# Changes to an antibody Fv against a KTSC domain-containing protein

The starting design is an antibody Fv modelled against a KTSC domain-containing protein from Methanoregula sp. All structures and binding outcomes here are predictions, unsupported by any experimental measurement.

Target: MERQVVKSVILRSAGYDDVMKILEIEFTSGQVYRFSAVPEKIWKGLMQSPEAGKYFSEKIRPKFRSRLVAGSS

Starting design: VH: QVQLQQSGPGLVKPSQTLSLTCGISGDTSGIDEDDWNWLRQSPSRGLEWLGRTVFDPDAENDYAVSMKSRITINPDTSRNQFSLQLNSVTPEDTAVYYCARYLPPDPNSNPTGFDVWGRGTLVTVSS VL: QSVLTQPPSASGTPGQRVTISCSGSSSNIGNLYVNWYQQVPGKPPKLLIYYNDKRPSGVSDRFSGSKSGTSASLAISGLQSEDEADYYCEAENLYTFASVFGGGTKLTVL

Predicted structure:
């Protein structure tokens, strides 16, 4: 999945698969999580937000199931 | 509903590997949608989360930062069970170990935390 | 020591209302949610409250939870002798996805 840079203290990049409804988030720690069943409007909201980290913590993190798919120790 | 059965030895020598297994029984129709966790509890440290696995071959396990160098959790979908291995144990690893299910969020429901627990296994690390 | 801070003990008499506090930070309770567990001696923890204020099926409505800012509170009304137990708060870390716990509160029913 191709990711776009996100300017945030905690988020490095994000990508979206519109067919599978999967949001992929790379954190500044190097960890990558996939969020399932994410509507496209949530993806667009994240990328259009002036405070992407706050959008993530309020609209994504508590609402969608996630899986760690890549990480650094 | 879902029940968890823990097994494994209660006595381990320092520097050796602690090994425990958690079997999952009952209504397992959603087993691949839930998070399966190991935790421990001791008087000096209280309750500690150690790590989690999922029954999804494309996912990696998630481990506590303090444990990453010593811990392995292995799911076994064919047996509906998951194991804990903790290497290089010391007396500070003496605790009651629990396996537990965590119900993660989804679009239609709130996450419910650790809603099912095993009975616990006291593991003593003694020389 | 504990990431979440709870008072080590609390007490009350039958029929009273007791509250147990849990203090966290913006990296856990403040931006996510809190769960509460009851632990009777010799048994595993039992989920008592989830997602700040929700009760699982089978949990008495004498138990209630709330969250304000980076802190949470568990309230027990109509205190009964069987409420004597340890109570733990728990939240996830927003960034690491790790679960973190309070140190526990030992409730004594006098």
């Amino acid at each position: 999945m191709e990711r776009q840079v996100v300017k945030s203290v905690i988020l490095r990049s994000a990508g979206y698969d519109d067919v599978m409804k999967i949001l992929e988030i790379e954190f500044t720690s190097g960890q990558v999580y996939r969020f399932s069943a994410v509507p496209e409007k949530i993806w667009k909201g994240l990328m259009q937000s002036p405070e992407a980290g706050k959008y993530f913590s309020e609209k994504i993190r508590p609402k969608f199931r996630s899986r760690l798919v890549a990480g650094s120790s | 509903q879902v029940q968890l059965q823990q097994s494994g030895p209660g006595l381990v020598k320092p520097s050796q590997t602690l090994s425990l297994t958690c079997g999952i029984s009952g209504d397992t129709s959603g087993i691949d949608e839930d998070d399966w966790n190991w935790l421990r509890q001791s008087p000096s440290r209280g309750l500690e989360w150690l790590g989690r696995t999922v029954f999804d071959p494309d996912a990696e396990n998630d481990y506590a930062v303090s444990m990453k160098s010593r811990i392995t959790i292995n799911p076994d979908t064919s047996r509906n069970q998951f194991s804990l291995q903790l290497n290089s144990v010391t007396p500070e690893d003496t605790a009651v170990y629990y396996c537990a299910r965590y119900l993660p969020p989804d679009p239609n429901s709130n996450p419910t935390g650790f809603d099912v627990w095993g009975r616990g296994t006291l593991v003593t690390v003694s020389s | 020591q504990s990431v979440l801070t709870q008072p080590p003990s609390a007490s009350g008499t039958p029929g009273q209302r007791v509250t147990i506090s849990c203090s966290g930070s913006s990296s856990n309770i403040g931006n996510l949610y809190v769960n509460w567990y009851q632990q009777v001696p010799g048994k595993p923890p039992k989920l008592l409250i989830y997602y700040n204020d929700k009760r699982p099926s089978g949990v008495s409505d004498r138990f209630s939870g709330s969250k304000s800012g980076t802190s949470a509170s568990l309230a027990i009304s109509g205190l009964q002798s069987e409420d004597e137990a340890d109570y733990y708060c728990e939240a996830e870390n927003l960034y690491t996805f790790a679960s973190v716990f309070g140190g526990g509160t030992k409730l004594t029913v006098l």

Numbering is sequential along each chain. Binder residues carry VH or VL; unprefixed residues are the target's.

The VH loops lie along the target from Pro62 to Val69, with a salt bridge to Arg67 and backbone pairing at Arg65 and Leu68. VL CDR3 surrounds Arg61 and reaches Ile10 and an aromatic patch of Phe27, Tyr33 and Phe35. Each candidate is built on the incumbent, the best design so far, and its changes are kept only if it improves on that design.

## VH D106N and VL F97Y

VH Asp106 grazes Lys63, while VL Phe97 packs against the aromatic patch and Arg61. Predicted binding is essentially unchanged, and the incumbent stays. VH Asn106 still grazes Lys63. VL Tyr97 gains hydrogen bonds to Arg61 and Ser66 but leaves Phe27 and Phe35, so polar gains may offset lost packing.

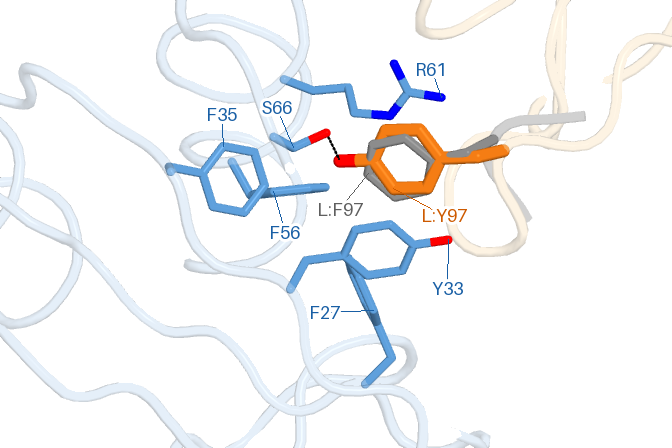
VL F97Y near Phe27, Tyr33, Phe35, Arg61 and Ser66, with the old side chain gray, the new one orange and target residues blue. Throughout, dashed lines are the polar contacts of just the one model drawn; the description keeps to bonds found in a majority of the models.

## VH A59Q, VH E60N, VL L94K and VL T96I

VH Ala59 rests on Arg67, and VH Glu60 pairs with the Leu68 backbone. VL Leu94 contacts Phe56, Ser57 and Arg61; VL Thr96 brushes Tyr33. The candidate is predicted to bind far more weakly and yields no reliable pose. Placing a positive lysine beside Arg61 is one plausible cause among the four changes.

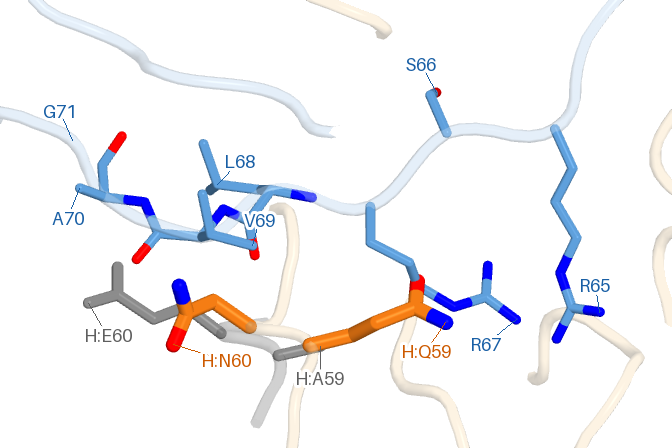
VH E60N and A59Q, overlaid on the incumbent's pose near Arg67, Leu68 and Val69.

## VH D34E, VH P105W, VH D106W and VL F97T

VH Pro105 lies against Pro62, Lys63 and Phe64 and pairs with the Arg65 backbone. VH Asp34 and VH Asp106 skim Arg67 and Lys63 respectively, and VL Phe97 covers the aromatic patch. Much weaker binding is predicted, with no dependable placement. Adjacent tryptophans may crowd the loop, while threonine is probably too small for the patch.

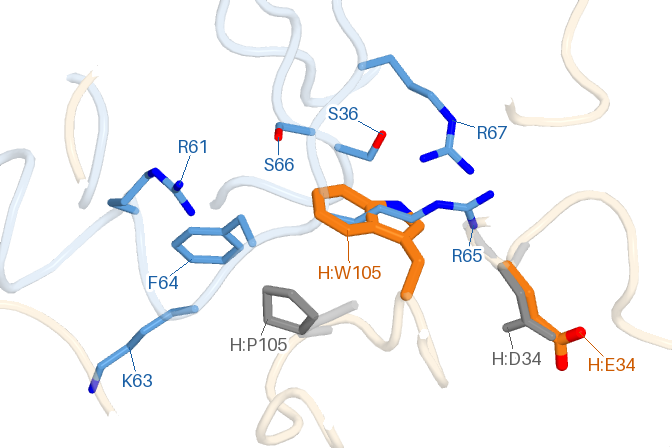
VH P105W and D34E, overlaid on the incumbent's pose near Lys63, Phe64, Arg65 and Arg67.

## VH E60W and VH P105F

These changes replace the residues that pair with the backbones of Leu68 and Arg65. This candidate is predicted to bind far more weakly, and its position is uncertain. Backbone hydrogen bonds need a close approach, which either large ring could obstruct.

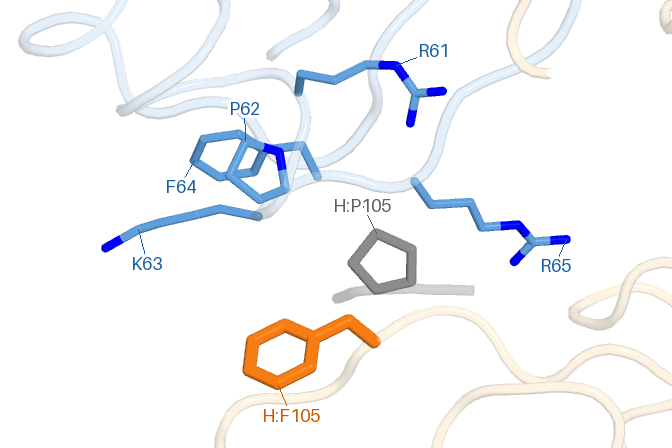
VH P105F, overlaid on the incumbent's pose beside Arg61 through Arg65.

## VH E33Y and VL L94Q

VH Glu33 hydrogen-bonds to Arg65 through its backbone, and VL Leu94 sits against Phe56, Ser57 and Arg61. The pair is predicted to bind much more weakly, without a settled pose. Losing an acid near Arg65 or a hydrophobic group near Phe56 could be responsible.

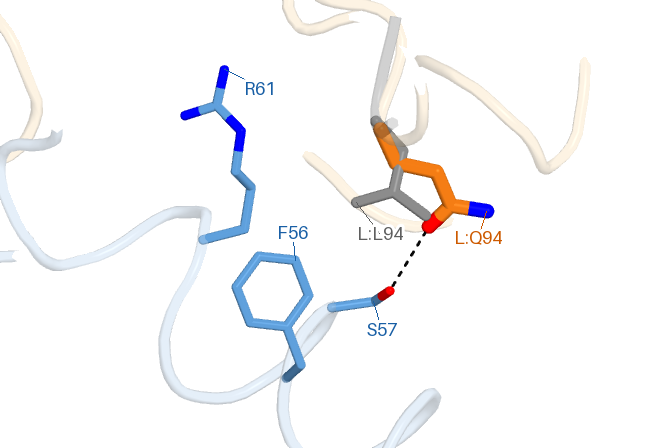
VL L94Q beside Phe56, Ser57 and Arg61.

## VH D32E, VH P111R, VL Y33F and VL F97I

The VH Asp32 backbone bonds to Arg65. VL Tyr33 packs against Pro62, which VH Pro111 only grazes, and VL Phe97 meets the aromatic patch. Predicted binding is far weaker, and no trustworthy complex emerges. Isoleucine may fit the patch less well than a flat ring, and the added arginine approaches an already positive surface.

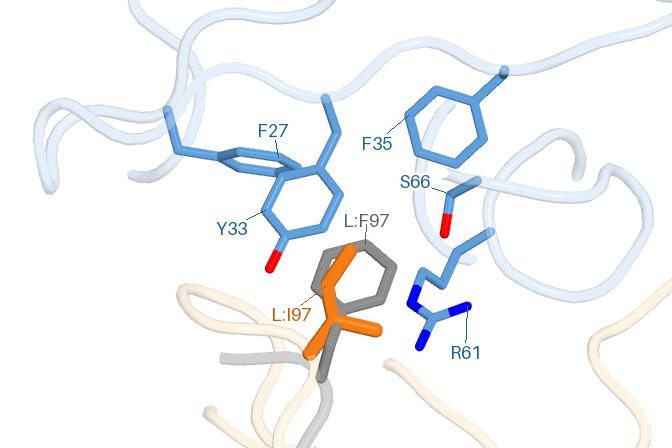
VL F97I near Phe27, Tyr33, Phe35 and Arg61.

## VH E33Y and VH P105M

Both original residues hold Arg65 through backbone hydrogen bonds. The candidate is predicted to bind far more weakly and cannot be placed reliably. Methionine lacks proline's backbone constraint and may loosen the loop, though the tyrosine could equally be the cause.

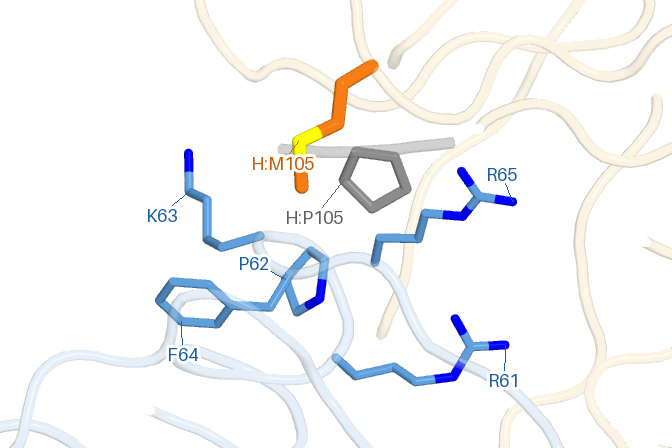
VH P105M beside Arg61 through Arg65.

## VH D32S and VH E60T

VH Asp32 makes a backbone bond to Arg65, while VH Glu60 pairs with Leu68 and touches Val69. This candidate is predicted to bind far more tightly and becomes the incumbent. The VH Ser32 backbone bonds to Arg67 instead, VH Thr60 keeps the Leu68 pairing, and VH Tyr63 gains a backbone bond to Ser73. Smaller side chains may let VH settle better along the strand, but neither change is tested alone.

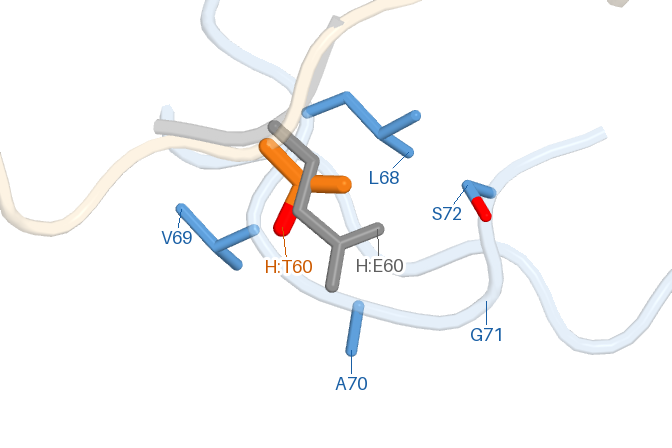
VH E60T alongside Leu68 through Ser72.

## VH D58Y and VH P105I

VH Asp58 skims Val69; VH Pro105 contacts Pro62 and Lys63 and pairs with Arg65. Far weaker binding is predicted. VH Tyr58 gains nothing, while VH Ile105 loses the packing and backbone bond and only brushes Arg65. This suggests that proline sets a useful loop shape.

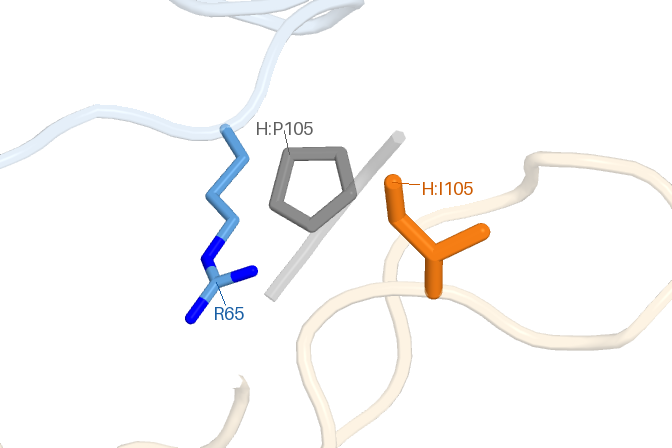
VH P105I near Arg65, with the incumbent overlaid on the candidate's pose.

## VH A59V and VH D106L

VH Ala59 packs against Arg67, and VH Asp106 lightly contacts Lys63 and Arg65. Together the changes are predicted to weaken binding greatly. VH Val59 still meets Arg67 and VH Leu106 grazes Arg65, but the bonds from VH Tyr63 to Ser73 and VH Pro105 to Arg65 disappear. The branched valine may push VH out of position.

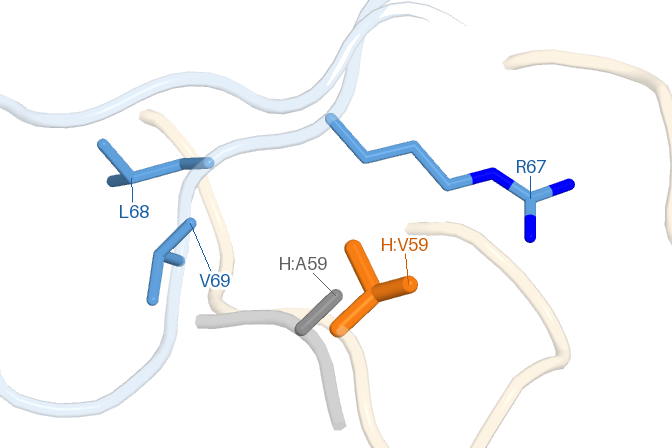
VH A59V near Arg67, Leu68 and Val69.

## VL Y95W and VL A98R

VL Tyr95 lies against Ile10 and Phe56, while VL Ala98 has no consistent contact. The candidate is predicted to bind more tightly and takes over as incumbent. VL Trp95 adds contact with Gly53, whereas VL Arg98 only brushes Gln31 and Ser73. Glycine leaves the helix surface open, which probably suits the larger ring.

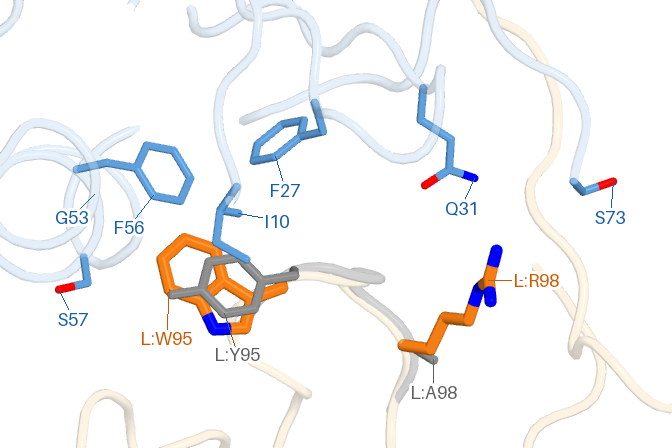
VL Y95W and A98R near Ile10, Gln31, Gly53, Phe56 and Ser73.

## VH D58M and VL W95Y

VH Asp58 grazes Val69, and VL Trp95 spans Ile10, Gly53 and Phe56. This candidate is predicted to bind more weakly. The restored VL Tyr95 packs only against Ile10, and VH Met58 merely skims Arg34 and Val69. The result supports a role for tryptophan without isolating it.

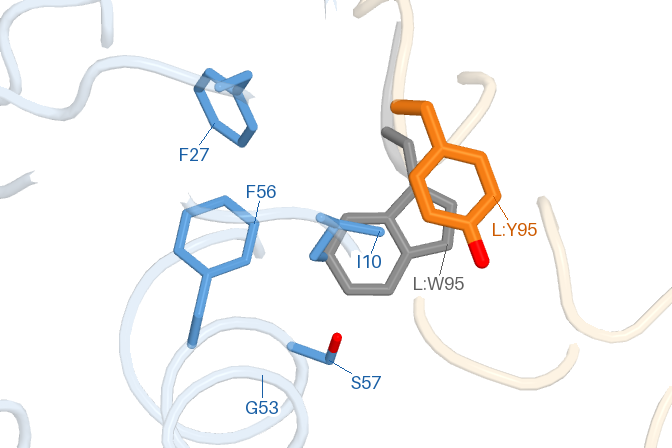
VL W95Y near Ile10, Gly53 and Phe56.

## VH N61Q and VL F97N

VH Asn61 lightly touches Leu68, and VL Phe97 occupies the aromatic patch beside Arg61. Predicted binding weakens sharply, leaving no credible pose. The likelier cause is VL Asn97, a small polar residue facing hydrophobic rings.

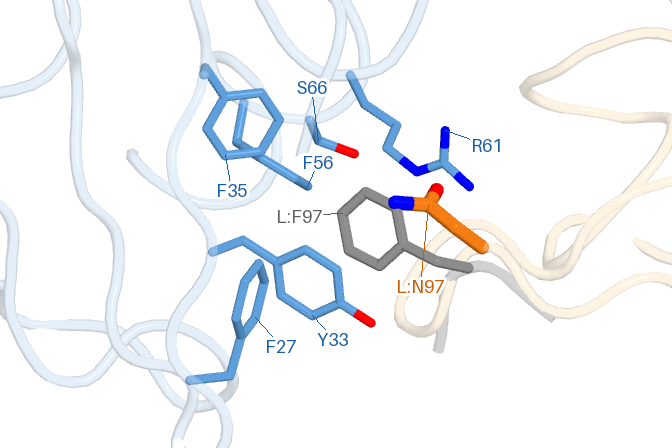
VL F97N, overlaid on the incumbent's pose near Phe27, Tyr33, Phe35 and Arg61.

## VH S32E and VL L32M

The VH Ser32 backbone bonds to Arg67, and VL Leu32 packs against Arg61 and Pro62. The pair is predicted to bind much more weakly. VH Glu32 makes no lasting contact, VL Met32 leaves Pro62, and VL Asn93 loses its backbone bond to Arg61. Either longer side chain may disturb the fit.

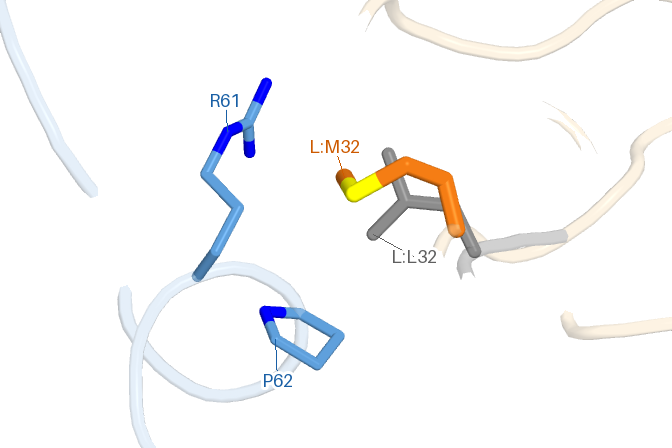
VL L32M beside Arg61 and Pro62.

## VH D56Q and VL E92S

In the incumbent, VH Asp56 forms a salt bridge with Arg67, and VL Glu92 forms one with Arg61. The candidate is predicted to bind far more weakly, with no well-defined pose. Neutral replacements cannot make these charge pairs, so at least one pair probably matters.

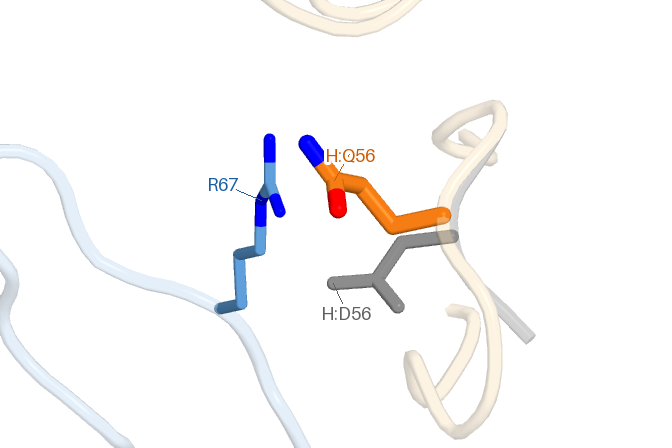
VH D56Q, overlaid on the incumbent's pose beside Arg67.

## VH D58S, VH T60E, VH D106L and VL Y33T

VH Asp58 grazes Val69, VH Thr60 pairs with Leu68, and VH Asp106 now forms a salt bridge with Arg65. VL Tyr33 packs against Pro62 and bonds to its backbone. The candidate is predicted to bind more tightly and becomes the incumbent.

VH Glu60 keeps the pairing and packs against Leu68, Val69 and Ser72, while VH Leu106 covers Phe64 and Arg65. These gains may outweigh the contacts lost by VL Thr33, VH Pro104 and VH Pro105; VH Ser58 remains peripheral. The result suggests that D106L is not inherently harmful and that the earlier gain may owe more to D32S than to E60T, although the backgrounds differ.

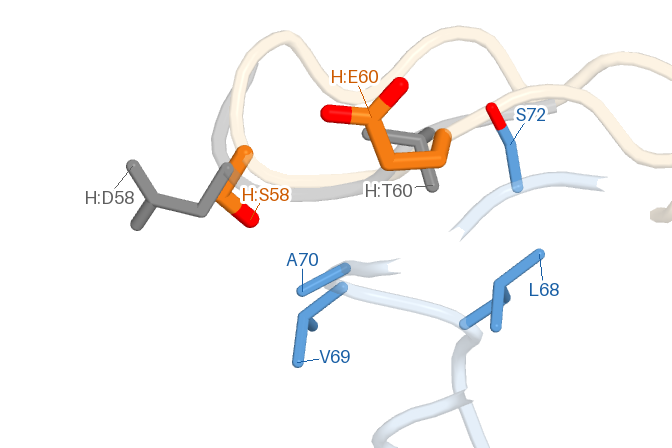
VH T60E and D58S near Leu68, Val69, Ala70 and Ser72.

## The final design

This last incumbent is the best overall and is predicted to bind far more tightly than the start, with a confidently modelled interface. It carries VH D32S, D58S and D106L and VL Y33T, Y95W and A98R; VH position 60 has returned to glutamate.

Final design: VH: QVQLQQSGPGLVKPSQTLSLTCGISGDTSGISEDDWNWLRQSPSRGLEWLGRTVFDPSAENDYAVSMKSRITINPDTSRNQFSLQLNSVTPEDTAVYYCARYLPPLPNSNPTGFDVWGRGTLVTVSS VL: QSVLTQPPSASGTPGQRVTISCSGSSSNIGNLTVNWYQQVPGKPPKLLIYYNDKRPSGVSDRFSGSKSGTSASLAISGLQSEDEADYYCEAENLWTFRSVFGGGTKLTVL

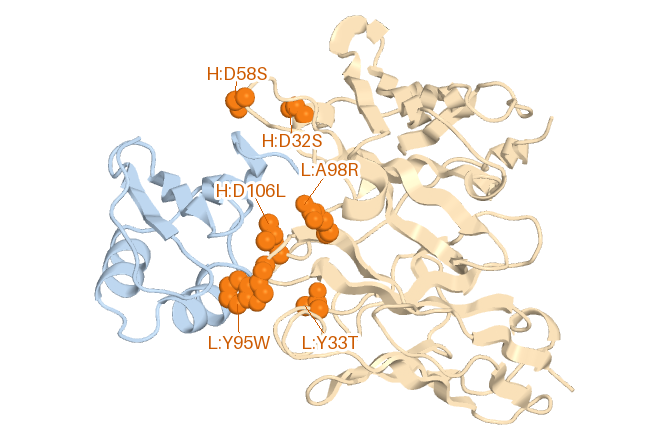
The final complex, with the target pale blue, the binder pale orange and side chains that differ from the start as orange spheres.

## What the predictions favor

No change is tested singly, so these preferences are inferences. On VL, the predictions favor Phe97 on the aromatic patch, with tyrosine apparently tolerated, and Trp95 across Ile10, Gly53 and Phe56. Around Arg61, they favor acidic VL Glu92, hydrophobic VL Leu32 and VL Leu94, and backbone bonds from VL Asn93 and VL Leu94.

On VH, they favor small residues at 32 and 59 beside Arg67, acids at 33 and 56, and glutamate or threonine at 60, pairing with the Leu68 backbone. VH Leu106 can cover Phe64. Every candidate replacing VH Pro105 fares much worse, although its final contacts do not explain its value.

The changes to avoid are non-aromatic residues at VL 97, polar ones at VL 94, glutamate at VH 32, bulky groups at VH 59, 60 or 105, and the joint loss of the acids at VH 56 and VL 92.